# Side-chain changes in a minibinder against a Sclerotiniaceae NACHT-NTPase N-terminal domain protein

The starting design is an 84-residue minibinder that lays its second and third helices across a mostly helical surface. Its target is a NACHT-NTPase and P-loop NTPases N-terminal domain-containing protein from Sclerotiniaceae.

Target: MSSQETSKMIADIGTLTLDDLRKFLLVAKEKIQVYIDILSESTADAHRSEEEARSTIALYERFPAEHQEEHKQLLDSLVGILDRLVVCRADGEKQLHEFIAESVNIERACIKQIEELIANDETGRYI

Starting design: SREELLEEIRELLDELEEKSDDYEEDAEKILDIIDNKSERFSEEQLKLTIKLLKIAIRIHDKYFNALVLAGIIDPSTPGRRWRR

Backbone model:
Amino acid sequence: MSSQETSKMIADIGTLTLDDLRKFLLVAKEKIQVYIDILSESTADAHRSEEEARSTIALYERFPAEHQEEHKQLLDSLVGILDRLVVCRADGEKQLHEFIAESVNIERACIKQIEELIANDETGRYI
Amino acid sequence: SREELLEEIRELLDELEEKSDDYEEDAEKILDIIDNKSERFSEEQLKLTIKLLKIAIRIHDKYFNALVLAGIIDPSTPGRRWRR
């Protein structure tokens, strides 16, 4: 989300009813939770799958020595694929972390503005 | 059967190659071994190979889908663009 789009949305908040503000506050908080869940699930899935792969490789390494060269060649290529996946995962995780951090910061700024507007409306303007 | 296991390996390798060029070199080496030397591997080894290839596909798909859900990549983009 661009800085210009965020600034326009914040300015427009000042024209909304209290009910509208409360709805937007709920949506913003839900968006943050969705982003956190995506990141948490992605990390947990990666860890489980990588541990399963390591366990499976260990089983493969215990086969008899007959045709040991061919077994090594096949296993080396399988490990090569998994190593490439680890690199792709690390790059993807970095991109996901950076995107989610920026998105959460934007939503928190919106939440702060909405909460200030709600608080001002509830206290009235005779202070 | 043994032939069913070998065909499954070939299908999984094709699937991996369609997901990204990064896997091409190792996938082609595995295919060459399967096509020319498969008798040197037990059915148990072939089943473990299938398991590893399925894990690889699962890892790729989970991260690709997470990036698509976050709006970082277009689902029509080849997996190679996934790395930038």
């Amino acid at each position: 989300m661009s800085s210009q789009e965020t600034s326009k949305m914040i300015a427009d908040i000042g024209t909304l009813t209290l009910d509208d503000l409360r709805k937007f506050l709920l949506v913003a908080k839900e968006k943050i939770q969705v982003y956190i869940d995506i990141l948490s699930e992605s990390t947990a899935d990666a860890h489980r799958s990588e541990e399963e792969a390591r366990s499976t490789i260990a089983l493969y390494e215990r086969f008899p020595a007959e045709h040991q060269e061919e077994h090594k060649q096949l296993l080396d290529s399988l490990v090569g694929i998994l190593d490439r996946l680890v690199v792709c995962r690390a790059d993807g995780e970095k991109q996901l972390h950076e995107f989610i951090a920026e998105s959460v910061n934007i939503e928190r700024a919106c939440i702060k503005q909405i909460e200030e507007l709600i608080a001002n409306d509830e206290t009235g303007r005779y202070i | 059967s043994r032939e069913e296991l070998l065909e499954e390996i070939r299908e999984l390798l094709d699937e991996l190659e369609e997901k990204s060029d990064d896997y091409e070199e190792d996938a082609e080496k595995i295919l060459d071994i399967i096509d020319n030397k498969s008798e040197r591997f037990s059915e148990e080894q072939l089943k473990l190979t299938i398991k590893l290839l399925k894990i690889a596909i699962r890892i790729h798909d989970k991260y690709f889908n997470a990036l698509v859900l976050a709006g970082i990549i277009d689902p029509s983009t080849p997996g190679r663009r996934w790395r930038r």

In the middle of the interface, binder Ile30, Leu52 and Leu53 gather around target Leu78. At one end, binder Arg40 forms a salt bridge with target Glu70; at the other, binder Leu67 and Ile72 cover target Leu96. Every structure and outcome here is a computational prediction, and none is a measurement.

## Candidate 1: D26L/I30W

In binder helix 2, Asp26 rests against target Ser77, Gly80 and Ile81, and Ile30 against target Leu74, Ser77 and Leu78. Changing both gives a candidate that scores far below the start.

Leu26 meets target Ile81 and Arg84. Trp30 keeps the old partners, but binder Ile33 loses target Gln73 and Leu74, and binder Leu16 loses Ile81. The bulky indole may prop the helices apart, although neither change is tested alone.

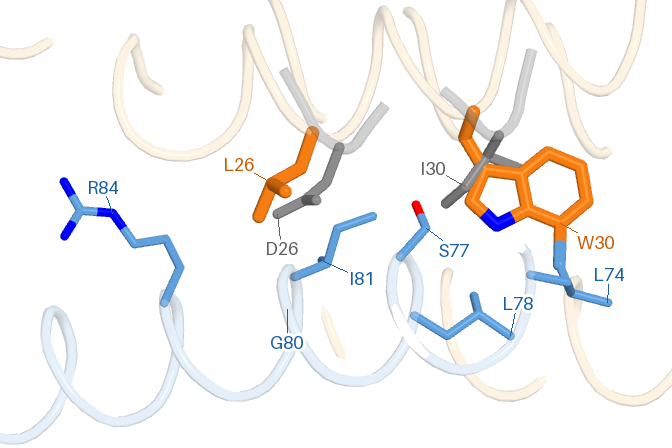
D26L/I30W, with old side chains in gray, new ones in orange, and target residues including Leu74, Leu78 and Ile81 in blue. Throughout, dashed lines are the polar contacts of just the one model drawn; some don't hold up in repeat predictions, and the text doesn't count them.

## Candidate 2: F41I/Q45E

Binder Phe41, in a loop, touches target Glu70, His71 and Leu74. Gln45, in helix 3, lies against target Tyr60 and Phe63 and hydrogen-bonds to His71. This pair scores above the start and is carried forward.

Ile41 keeps target Glu70 and Leu74 but leaves His71, while Glu45 retains the glutamine's contacts. A smaller loop residue may fit more easily, or a carboxylate may suit the histidine better; the two effects cannot be separated.

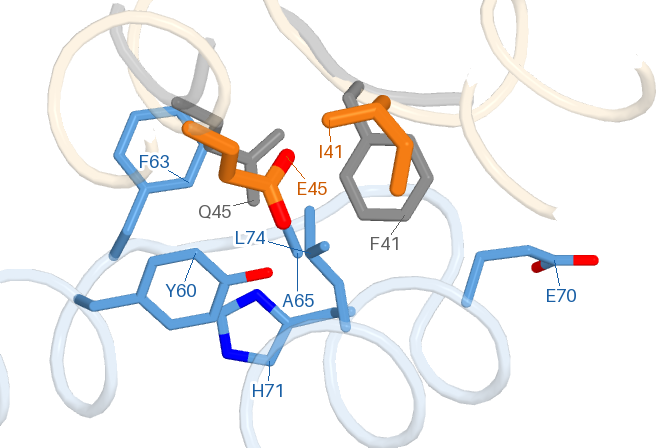
F41I/Q45E among target Tyr60, Phe63, Glu70, His71 and Leu74.

## Candidate 3: R40Y

At the end of binder helix 2, Arg40 hydrogen-bonds to target His67 and pairs with Glu70. Tyrosine scores about level with the best design so far and is not kept.

The ring touches both target residues without either polar interaction, which suggests that those interactions add little.

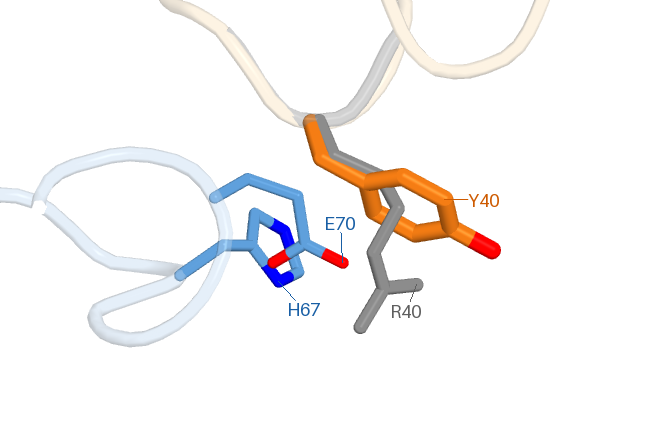
R40Y beside target His67 and Glu70.

## Candidate 4: D26N/E44Y

Binder Asp26 faces target Ser77, Gly80 and Ile81, while Glu44, early in helix 3, touches target Phe63. The result is roughly a tie, and neither change is adopted.

Both new side chains keep the same partners, so neither negative charge seems essential.

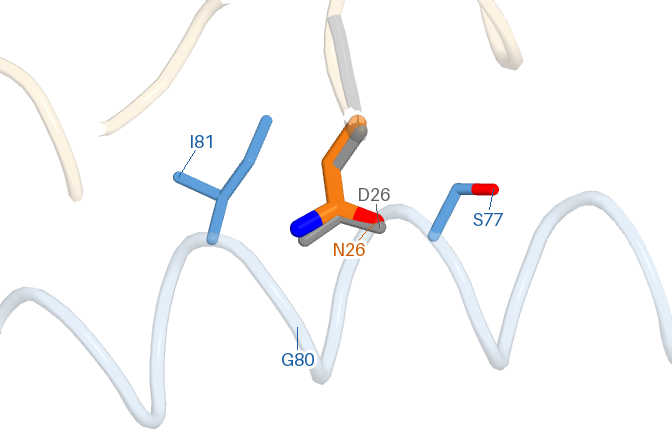
D26N against target Ser77, Gly80 and Ile81.

## Candidate 5: D22V

Asp22, in binder helix 2, has a backbone hydrogen bond with target Arg84. With valine, the candidate scores about the same, so Asp22 stays.

Val22 only grazes target Arg84 and Cys88, as might be expected at the edge of an interface.

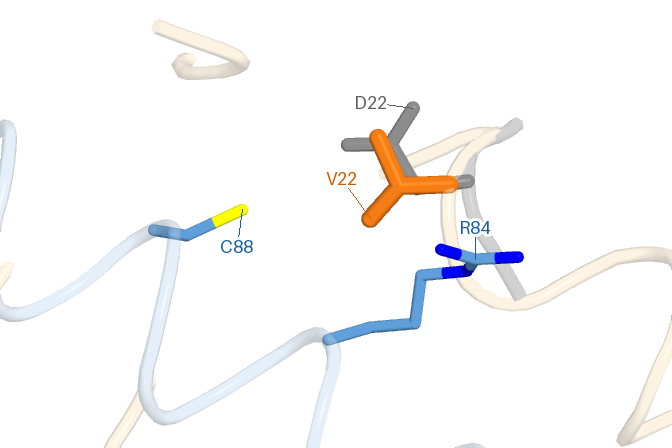
D22V near target Arg84 and Cys88.

## Candidate 6: R40K

Lysine replaces the binder arginine that engages target His67 and Glu70. It scores on a par with the best design so far and is set aside.

The salt bridge survives, and the hydrogen bond to target His67 disappears at no evident cost.

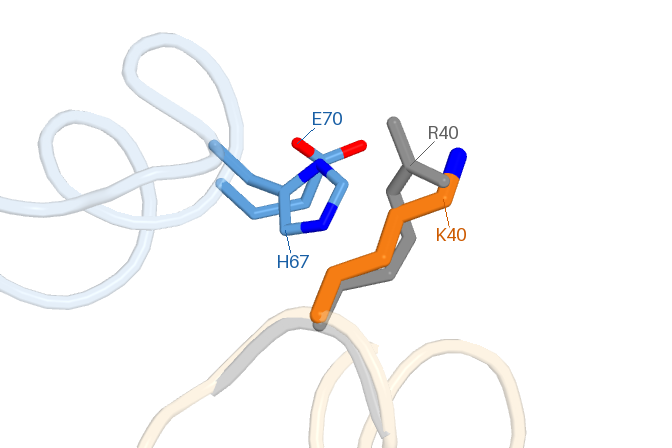
R40K next to target His67 and Glu70.

## Candidate 7: L69E/I72V

Late in binder helix 3, Leu69 only brushes target Ile38. Ile72, in the following loop, covers target Leu96 and Phe99. Together the changes score above the best design so far, and both are kept.

Glu69 settles against target Ile38, Val72 holds both old partners, and binder Ala70 shifts from target Phe99 to Ile38. Glutamate may suit a partly exposed site, or the shorter valine may let this end seat better.

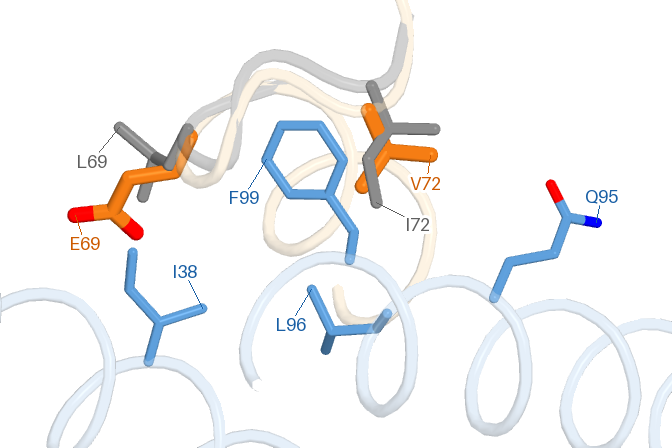
L69E/I72V with target Ile38, Gln95, Leu96 and Phe99.

## Candidate 8: D22S/D26P

Binder Asp22 now just skims target Arg84 and Cys88, and Asp26 still faces target Ser77, Gly80 and Ile81. The candidate comes out about even and is not retained.

Ser22 makes a backbone hydrogen bond with target Arg84, and Pro26 trades target Ser77 for Arg84. Proline usually strains a helix, but a new salt bridge from binder Glu25 to that arginine may compensate.

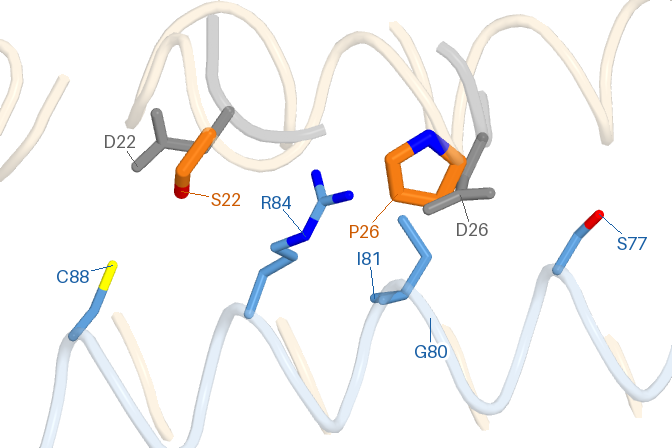
D22S/D26P along target Ser77, Ile81, Arg84 and Cys88.

## Candidate 9: L13V/R40A

Leu13, in binder helix 1, scarcely reaches target Ile81, while Arg40 bonds with target His67 and Glu70. Shortening both scores about the same, leaving the best design so far in place.

Val13 has no consistent target contact, and Ala40 stays against both neighbours without polar bonds. Both original side chains look dispensable.

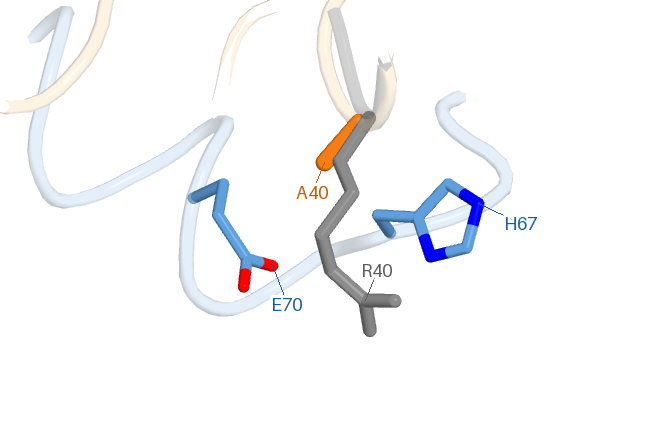
R40A facing target His67 and Glu70.

## Candidate 10: R40Y/H60F

Binder Arg40, beside target His67 and Glu70, changes along with His60, a helix 3 residue in faint contact with target Leu85. The pair scores level with the best design so far and is not kept.

Tyr40 again gives up the polar bonds. Phe60 makes fuller contact with target Leu85, a reasonable hydrophobic match that brings no net gain.

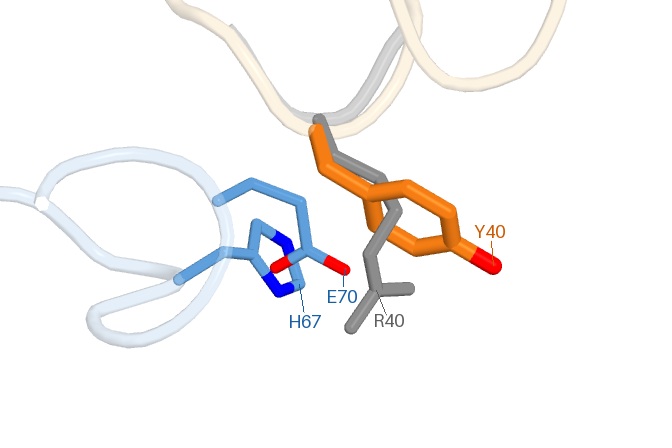
R40Y with target His67 and Glu70.

## Candidate 11: D26N/L67V

Binder Asp26 adjoins target Ser77, Gly80 and Ile81, and Leu67, in helix 3, rests on target Gly92 and Leu96. This candidate scores below the best design so far.

Asn26 keeps its partners, but Val67 has no lasting target contact and binder Val72 loses target Phe99. Since D26N is tolerated in candidate 4, the likelier cause is valine, which is shorter than leucine and less suited to a helix.

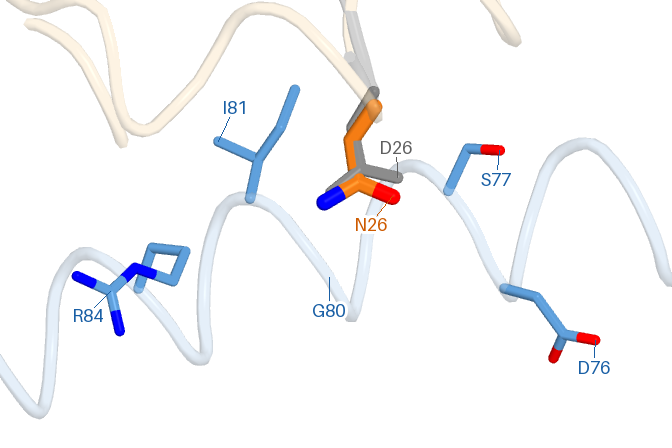
D26N near target Ser77, Gly80, Ile81 and Arg84.

## Candidate 12: E45I/L67F

Binder Glu45 touches target Tyr60 and Phe63 and hydrogen-bonds to His71, while Leu67 sits on target Gly92 and Leu96. With both replaced, the candidate scores below the best design so far.

Ile45 keeps those neighbours but cannot make the side-chain hydrogen bond, and Phe67 keeps the leucine's partners. The lost bond, crowding by the ring, or both could be responsible.

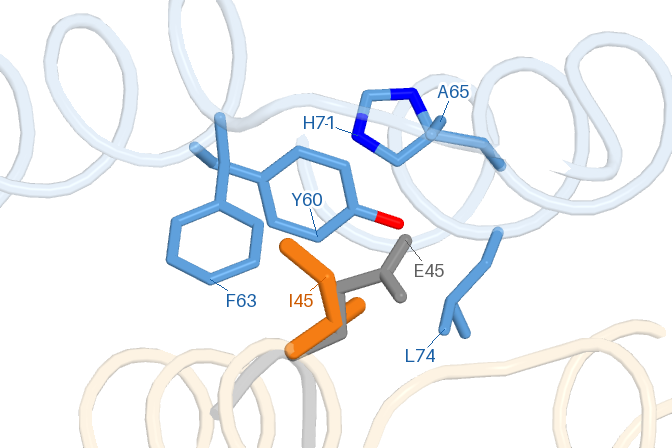
E45I amid target Tyr60, Phe63 and His71.

## Candidate 13: E45R/I59L

Binder Glu45, the partner of target His71, changes together with Ile59, which meets target Ser49, Leu85 and Arg89 from the middle of helix 3. The combination scores below the best design so far.

Arg45 hydrogen-bonds to the target backbone at Leu59, Tyr60 and Arg62 instead of to His71. Binder Leu59 touches target Ala46 and Ser49, leaving Leu85 and Arg89. Either rearrangement could explain the drop.

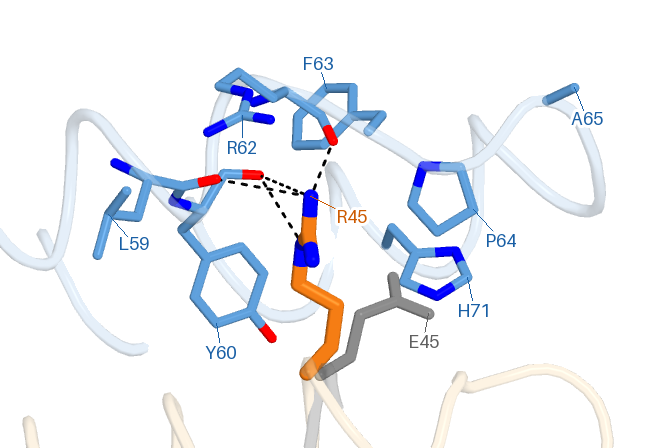
E45R with target Leu59, Tyr60, Arg62 and His71.

## Candidate 14: D22Q/R40Q

Glutamine replaces both binder Asp22, which skims target Arg84 and Cys88, and Arg40, which bonds with target His67 and Glu70. The outcome is essentially unchanged, and neither is adopted.

Gln22 leans on target Arg84, and Gln40 keeps its neighbours without the polar bonds, consistent with two permissive sites.

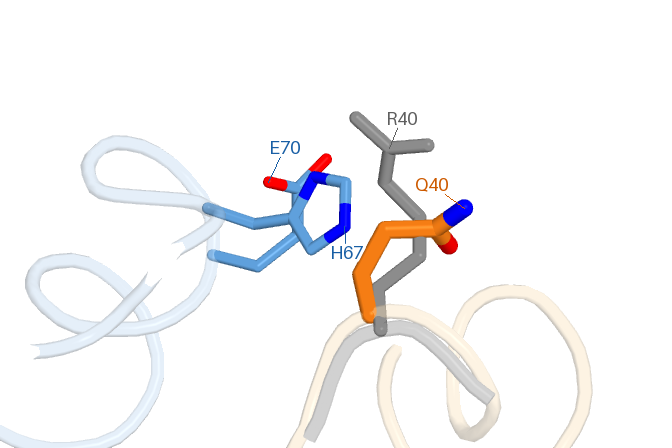
R40Q alongside target His67 and Glu70.

## Candidate 15: D26E

Binder Asp26, against target Ser77, Gly80 and Ile81, grows by a methylene. It scores about even with the best design so far, so aspartate stays.

Glu26 adds a hydrogen bond to target Ser77, which may do little more than replace one with water.

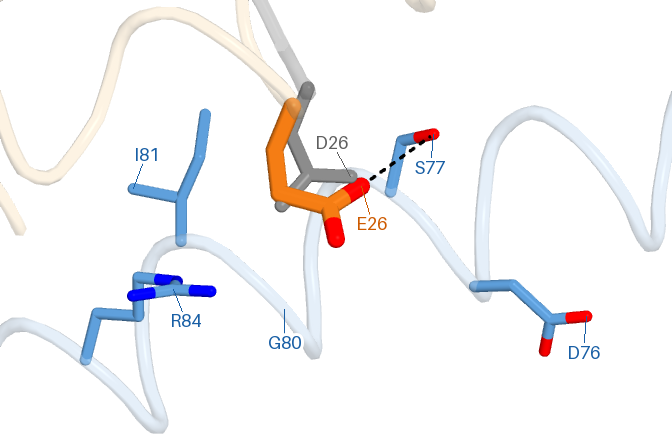
D26E opposite target Ser77, Gly80 and Ile81.

## Candidate 16: Y63M

Tyr63, in binder helix 3, lies against target Cys88 and Arg89. Methionine scores above the best design so far and is carried forward.

Met63 keeps target Arg89 and reaches Gly92, Glu93 and Leu96, while binder Trp82 gains a hydrogen bond to the backbone of target Cys88. The gain belongs to this single change. A flexible side chain probably fits the space over the glycine better than a rigid ring.

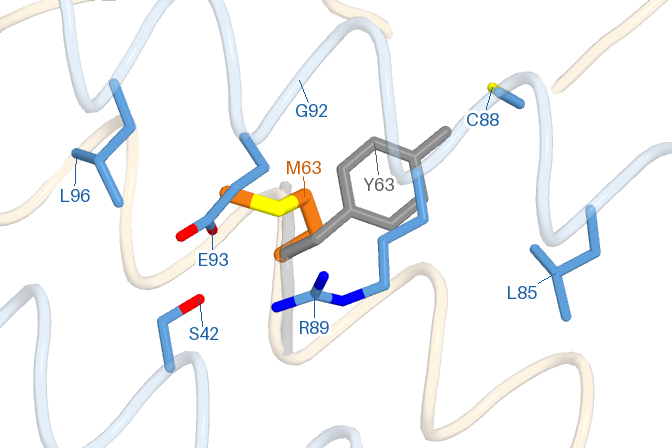
Y63M among target Cys88, Arg89, Gly92, Glu93 and Leu96.

## Candidate 17: K29G

Lys29, in binder helix 2, makes only glancing contact with target Ser77. Glycine scores about the same and is not kept.

The contact remains marginal, suggesting that the lysine contributes little.

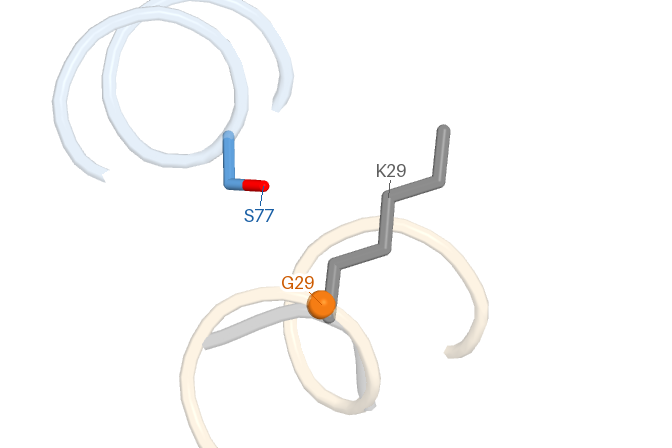
K29G near target Ser77.

## The final design: F41I/Q45E/Y63M/L69E/I72V

The best design overall is candidate 16: SREELLEEIRELLDELEEKSDDYEEDAEKILDIIDNKSERISEEELKLTIKLLKIAIRIHDKMFNALVEAGVIDPSTPGRRWRR

It scores far above the start, and its interface is predicted with confidence.

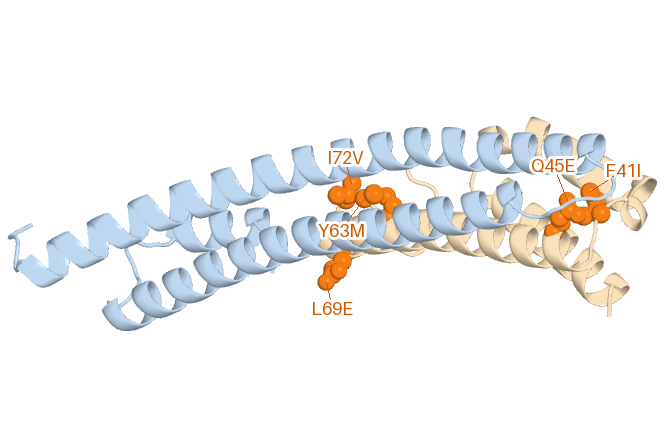
The final complex, with the target pale blue, the binder pale orange, and side chains that differ from the start as orange spheres.

## What this target wants from a binder

The predictions favor moderately sized hydrophobic side chains over target Gly92 and Leu96: methionine at binder position 63 and, less directly, leucine at 67. Near target His71 they favor a hydrogen-bonding Glu45 together with Ile41, and near target Ile38 and Phe99 they favor Glu69 with Val72. Each of those pairs is supported only jointly.

Binder Ile30, Leu52, Leu53 and Ile59 form the modelled hydrophobic centre around target Leu78 and Leu85, and binder Arg58 and Lys62 pair with target Glu52 and Asp45. Of these, only positions 30 and 59 are varied. Binder positions 22 and 40 accept diverse side chains without gain, as does 26 in most candidates.

The changes to avoid, all inferred from paired changes, are tryptophan at binder position 30 with leucine at 26, valine or phenylalanine at 67, and replacements at 45 that give up the hydrogen bond to target His71.